The target is an anti-sigma factor antagonist from *Amycolatopsis*, and the sequence shown may be one domain of the protein. Proteins of this family bind anti-sigma factors and so influence which genes are transcribed.

Target sequence: MATAETGFSLTVSDGARVVVTGELDLVTSPKLQEALAELVEAGTPAIEADLTGVTFFDSSALNVLLQTQKLVGEREVTLTISPSRQVRRVIDLTGVAEQFTLA

The site combines helix residues (Ser59, Ser60, Gln86, Arg89, Val90, Asp92, Leu93, Thr94) with loop residues (Glu23, Asp25, Leu26, Val27, Phe56, Phe57, Asp58). It therefore offers acidic groups, greasy patches and one prominent positive charge, Arg89. The binder is an 83-residue helical minibinder that reaches this surface mainly through helices 1, 2 and 3.

Starting binder: SKEEEILRLYREAKREDPDFGVIMSFAIVSFKKSADQEGAKRVIKLLKKASPEHFEEYAERLREMFRIFGFEISFEEFLKLLN

Every structure and binding effect described here is computed; none has been measured in a laboratory. Each trial changes the working design, which is replaced only when a variant ranks better.

Trial 1 makes I28V on the binder's helix 2. Predicted affinity falls, and the starting binder remains the working design. Ile28 makes only a slight contact with target Leu26, and Val28 keeps no steady one. Valine is a little smaller, which may cost reach, but the whole pose also shifts, so the side chain may not be the full story.

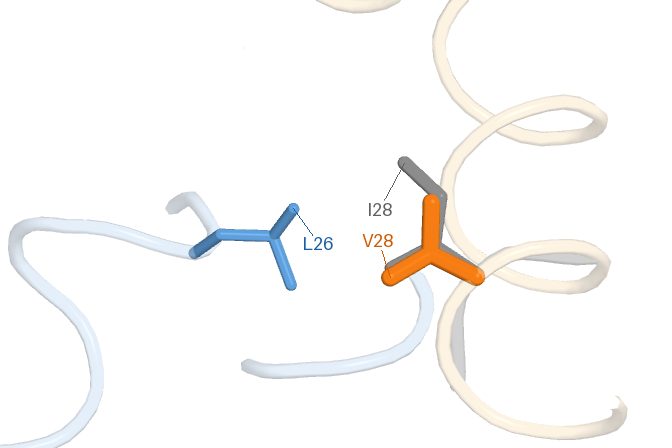
Close-up of I28V near target Leu26, with the old side chain in gray, the new one in orange and the target in blue. In every panel, a dashed line is a polar contact in that particular model; the text counts only contacts that most of the models share.

Trial 2 makes K14L on helix 1. The variant ranks far worse and is dropped. Lys14 forms salt bridges with target Glu23 and Asp25 and lies against Phe56. With Leu14 the model finds no trustworthy placement, so no new contacts can be read. The likely reason is charge: leucine has nothing to offer two acids.

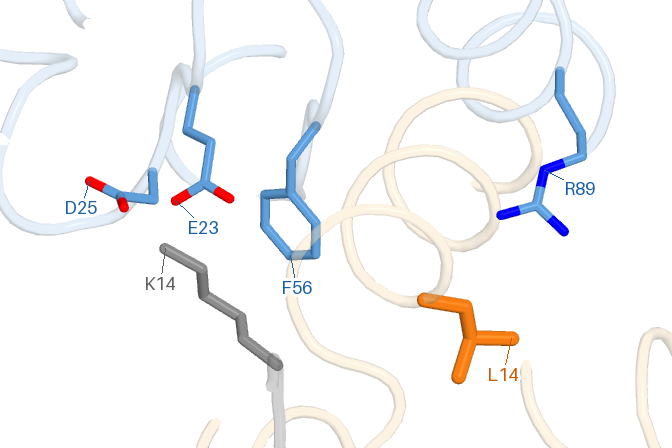
K14L laid onto the earlier design's pose, with target Glu23, Asp25, Phe56 and Arg89.

Trial 3 makes Y10R + L46Y + K49N, one mutation on helix 1 and two on helix 3. Predicted binding is strongly reduced, and the working design stays. Tyr10 touches target Asp25 and Leu26 and hydrogen-bonds to Asp58; Leu46 and Lys49 both rest on Leu93, and the Lys49 side chain also hydrogen-bonds to that residue's backbone. The variant's pose is unreliable. Trading greasy Leu46 for a larger, more polar tyrosine may suit Leu93 poorly, but the three mutations cannot be separated.

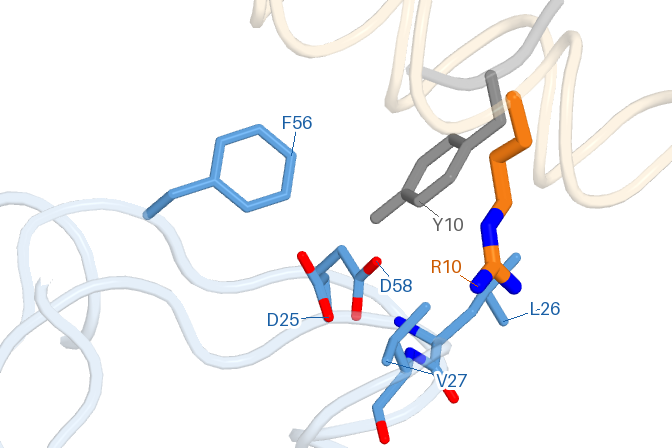
Y10R laid onto the earlier design's pose, with target Asp25, Leu26, Val27, Phe56 and Asp58.

Trial 4 makes P18F on helix 2. The predicted effect is strongly negative, and the mutation is not kept. Pro18 sits compactly against target Phe56, whereas the model cannot settle on how the Phe18 variant docks. Two aromatic rings might seem a good match, but the larger side chain probably lacks room here.

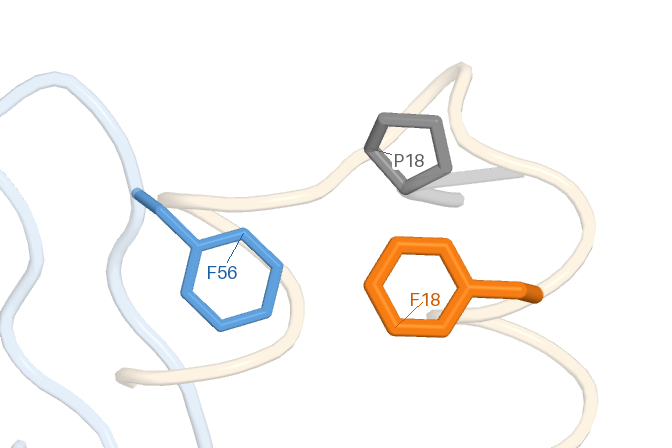
P18F laid onto the earlier design's pose, with target Phe56.

Trial 5 makes K14L + A50F, on helices 1 and 3. Predicted affinity drops steeply, leaving the working design in place. Lys14 again gives up its salt bridges to target Glu23 and Asp25, a change that is enough for a large predicted loss in trial 2. Ala50 is a small residue against Leu93. With no dependable pose for the pair, the effect of Phe50 stays hidden.

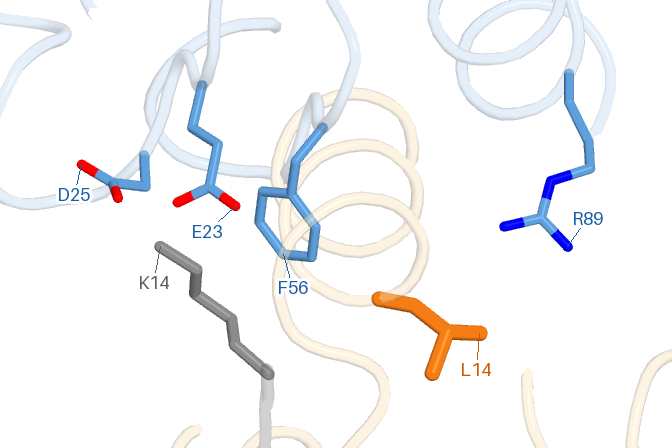
K14L, from the K14L + A50F variant, laid onto the earlier design's pose, with target Glu23, Asp25, Phe56 and Arg89.

Trial 6 makes L7W + P18Y, on helices 1 and 2. The variant ranks far worse, so neither mutation is carried forward. Leu7 has no steady contact with the target, while Pro18 touches Phe56. The docking of the variant is uncertain. Tyr18 is much bulkier than proline, so crowding is again a reasonable inference, though Trp7 may contribute.

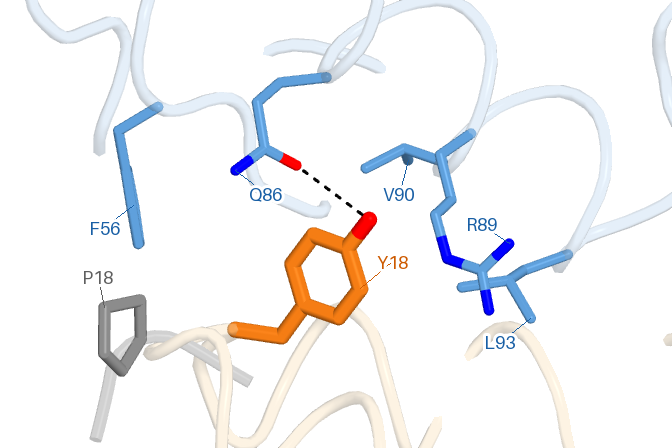
Close-up of P18Y with target Phe56, Gln86, Arg89, Val90 and Leu93.

Trial 7 makes Y10F + K14E + S25N, on helices 1 and 2. Predicted binding is heavily reduced, and the working design is unchanged. Tyr10 hydrogen-bonds to target Asp58, Lys14 pairs with Glu23 and Asp25, and Ser25 touches Asp58 while its side chain hydrogen-bonds to the backbone of Ser59. None of these can be followed into a reliable new pose. Glu14 would place a negative charge near two others, a probable source of repulsion, but the trial does not isolate it.

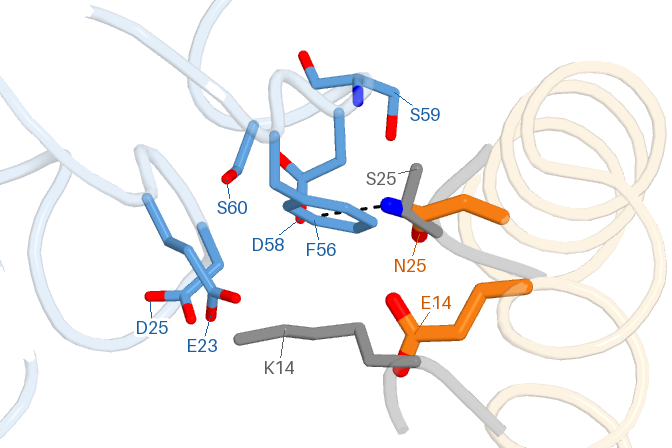
Close-up of K14E and S25N with target Glu23, Asp25, Phe56, Asp58, Ser59 and Ser60.

Trial 8 makes S25R + I28L + V29I, all on helix 2. The predicted effect is strongly negative, and the working design stands. Ser25 is the main contact of the three, meeting target Asp58 and Ser59. Ile28 only grazes Leu26, and Val29 does the same with Ser59 and Asn63. The new arrangement is not resolved with confidence. Arg25 is far larger than serine and may not fit so close to the target, but the blame cannot be divided.

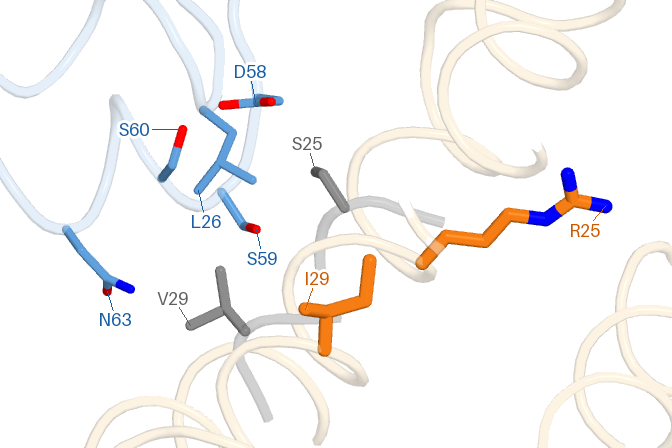
Close-up of S25R and V29I with target Leu26, Asp58, Ser59, Ser60 and Asn63.

Trial 9 makes Y10N + V22I + K49H, across helices 1, 2 and 3. The variant ranks far worse and is set aside. It disturbs three contacts at once: Tyr10 with target Asp25, Leu26 and Asp58, Val22 with Phe56, and Lys49 with Leu93. The model gives no firm replacement for them. Asn10 lacks tyrosine's broad ring, which may leave Leu26 less well covered; the share of each mutation is unknown.

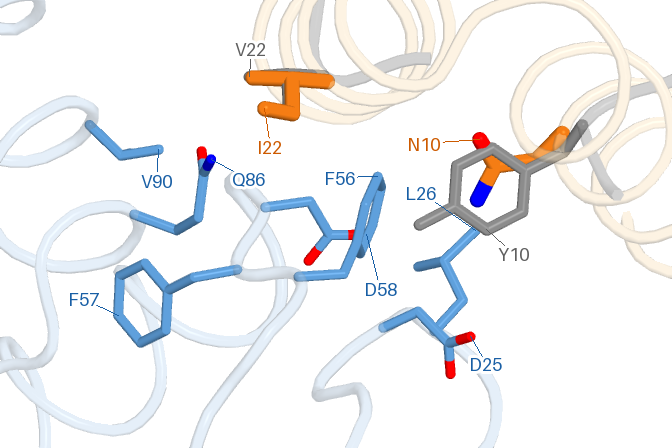
Close-up of Y10N and V22I with target Asp25, Leu26, Phe56, Phe57, Asp58, Gln86 and Val90.

Trial 10 makes S25N + F26I on neighboring positions of helix 2. Predicted affinity falls sharply, and the working design is retained. Ser25 meets target Asp58 and Ser59, while Phe26 spreads over Ser59, Leu62, Val90 and Thr94. The variant's pose is too uncertain to show what survives. Asn25 is bulkier than serine, a possible problem at a close contact, though Ile26 changes too.

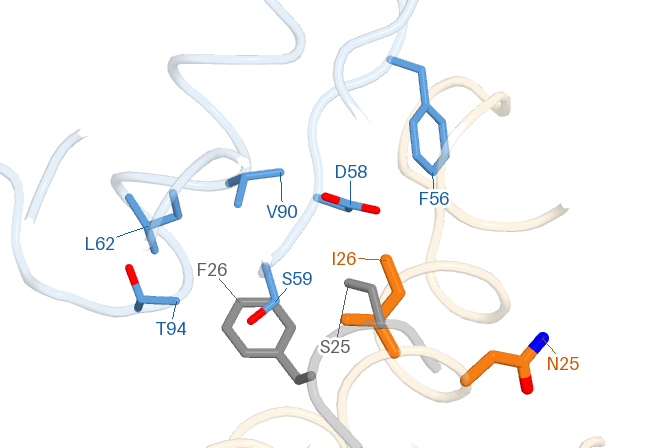
S25N and F26I laid onto the earlier design's pose, with target Phe56, Asp58, Ser59, Leu62, Val90 and Thr94.

Trial 11 makes K14H + S25N + K49W, on helices 1, 2 and 3. Predicted binding is strongly reduced, and nothing is carried forward. The mutations replace the Lys14 salt bridges to target Glu23 and Asp25, the Ser25 contacts with Asp58 and Ser59, and the Lys49 contacts with Leu93. No credible docked arrangement emerges. Histidine is mostly uncharged near neutral pH, so it is probably a weaker partner for the acids, but it is only one of three suspects.

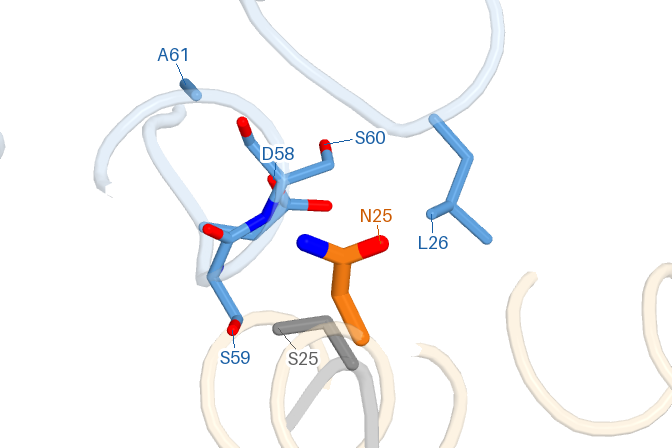
S25N, from the K14H + S25N + K49W variant, laid onto the earlier design's pose, with target Leu26, Asp58, Ser59, Ser60 and Ala61.

Trial 12 makes K80R on helix 5. The variant ranks better and becomes the working design. Neither Lys80 nor Arg80 has a steady contact with the target, and both are positively charged. Elsewhere, Val22 gains a contact with target Asp58, while Phe26 loses Leu62 and Val90. These mixed changes do not explain the predicted gain.

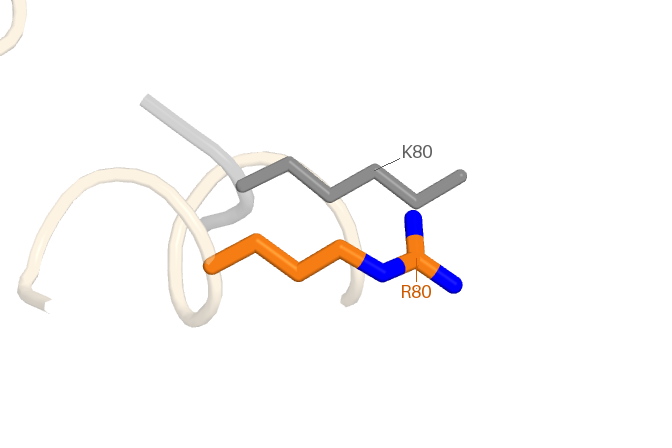
Close-up of K80R, where no target residue is close enough to be drawn.

Trial 13 makes D19Y + V22R + K49L, on helices 2 and 3. The predicted effect is strongly negative, and the K80R design remains the working design. Asp19 forms a salt bridge with target Arg89, Val22 touches Phe56, Asp58 and Val90, and Lys49 engages Leu93. The variant has no well-defined pose. Tyr19 lacks the negative charge that pairs with Arg89, a likely cost, although the other two mutations also alter the interface.

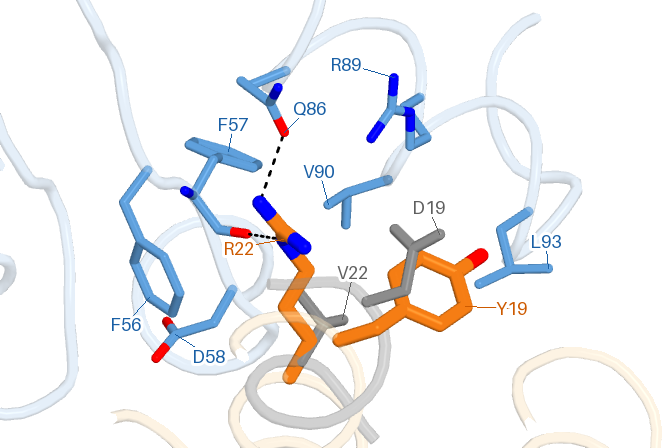
Close-up of D19Y and V22R with target Phe56, Phe57, Asp58, Gln86, Arg89, Val90 and Leu93.

Trial 14 makes F26L + R63V, on helices 2 and 4. Predicted affinity rises, and both mutations enter the working design. Phe26 touches target Ser59 and Thr94; the smaller Leu26 keeps only Ser59. Position 63 has no steady target contact before or after. Around them, the Tyr10 side chain gains a hydrogen bond to the backbone of target Leu26, while the Val22 backbone and Ser25 gain hydrogen bonds to Ser59. Val29 loses its contact with Ser59. The added hydrogen bonds may outweigh the lost contacts, but the gain belongs to the pair.

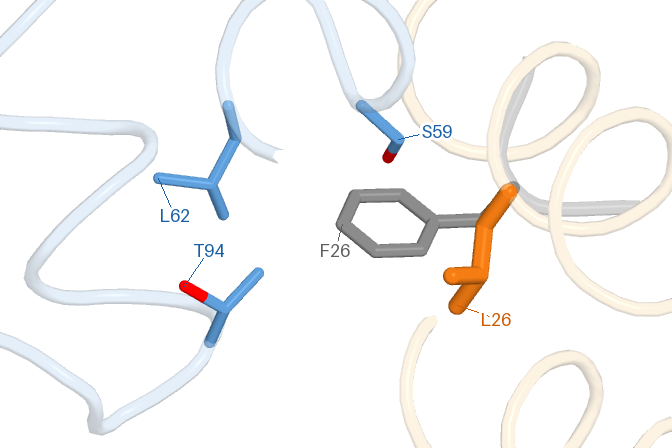
Close-up of F26L with target Ser59, Leu62 and Thr94.

Trial 15 makes Y10L + L46V, on helices 1 and 3. The variant ranks far worse, so the working design keeps Tyr10 and Leu46. Tyr10 loses its hydrogen bonds to Asp58 and the backbone of target Leu26, and Leu10 has no steady contact. Val46 no longer reaches Leu93. The pose shifts, and new contacts by Ser25, binder Leu26 and Lys49 do not make up for the loss. Leucine's side chain cannot hydrogen-bond, which probably matters, but L46V may share the cost.

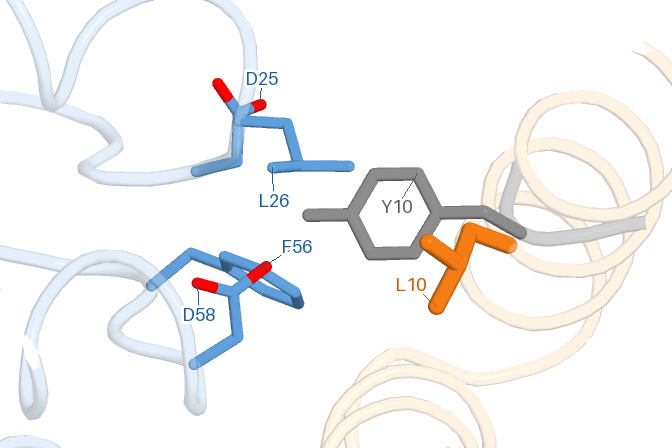
Close-up of Y10L with target Asp25, Leu26, Phe56 and Asp58.

Trial 16 makes I28V + D36N + Q37K, on helix 2, the loop after it and the start of helix 3. Predicted binding is improved, and all three mutations are kept. Val28 touches target Leu26 just as Ile28 does, while positions 36 and 37 have no steady target contact before or after. Tyr10 gains a contact with Asp25, and Ser25 loses one hydrogen bond to Ser59. D36N and Q37K make the binder less negative, which may suit the acidic parts of the site, but the contacts do not settle the matter. I28V alone ranks worse in trial 1, in a different background, so it earns no separate credit.

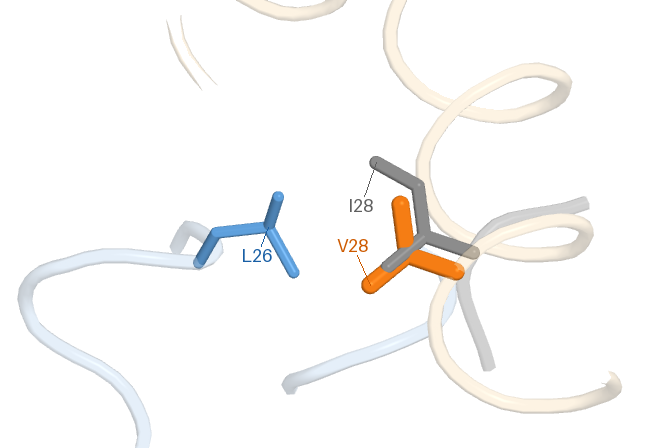
Close-up of I28V, from the I28V + D36N + Q37K variant, with target Leu26.

Trial 17 makes A13G + I44A, on helices 1 and 3. Predicted affinity falls steeply, and the working design is left as it was. Neither position touches the target before or after, yet Ser25 loses its contact with Ser59 and Leu46 loses Leu93. Both new side chains are smaller, so the binder's own framework may be less firmly held, an effect the contacts suggest but do not prove.

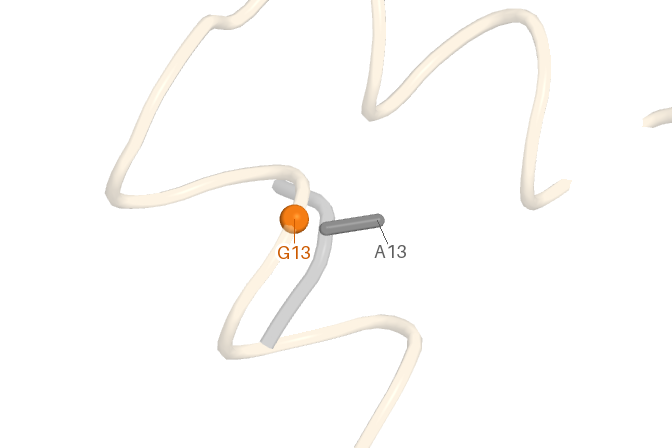
Close-up of A13G, from the A13G + I44A variant, where no target residue is close enough to be drawn.

The overall best is the design from trial 16, which carries F26L, I28V, D36N, Q37K, R63V and K80R. It ranks far better than the starting binder, and its modelled interface is confident.

Final binder: SKEEEILRLYREAKREDPDFGVIMSLAVVSFKKSANKEGAKRVIKLLKKASPEHFEEYAERLVEMFRIFGFEISFEEFLRLLN

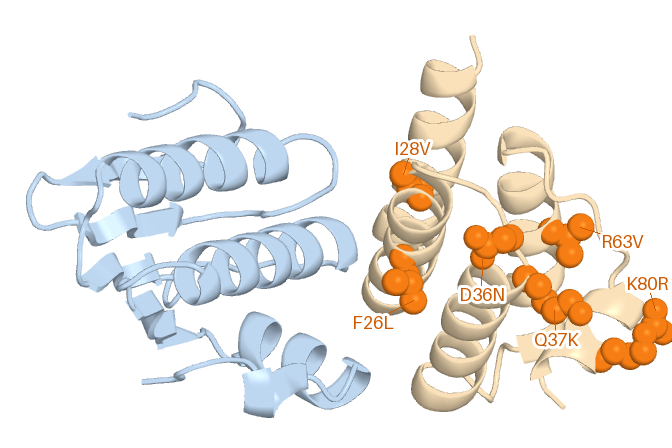
The whole final complex, with the target in pale blue, the binder in pale orange and the side chains that differ from the start as orange spheres.

What this target wants, according to the predictions, is a positive charge facing Glu23 and Asp25. Lys14 fills that role, and K14L alone is enough for a large predicted loss. Position 18 favors compact proline against Phe56: P18F fails alone, and P18Y fails alongside L7W.

Other preferences are less certain because the mutations came in groups. Tyr10 combines a ring with hydrogen bonding near Leu26 and Asp58, and every group that replaces it ranks far worse. The same holds for small, polar Ser25 beside Asp58 and Ser59, and for Lys49, whose side chain holds the backbone of Leu93. Retaining Leu46 against Leu93, negative Asp19 opposite Arg89 and modest Val22 near Asp58 and Val90 also looks prudent. Position 26 tolerates leucine when paired with R63V, while isoleucine appears only in a losing pair. Position 28 depends on context.

The predictions favor avoiding lost or reversed charge at position 14 and extra bulk at position 18, and being wary of large side chains at position 25. They also favor looking beyond the interface: K80R helps without touching the target, while A13G + I44A does harm from equally remote positions.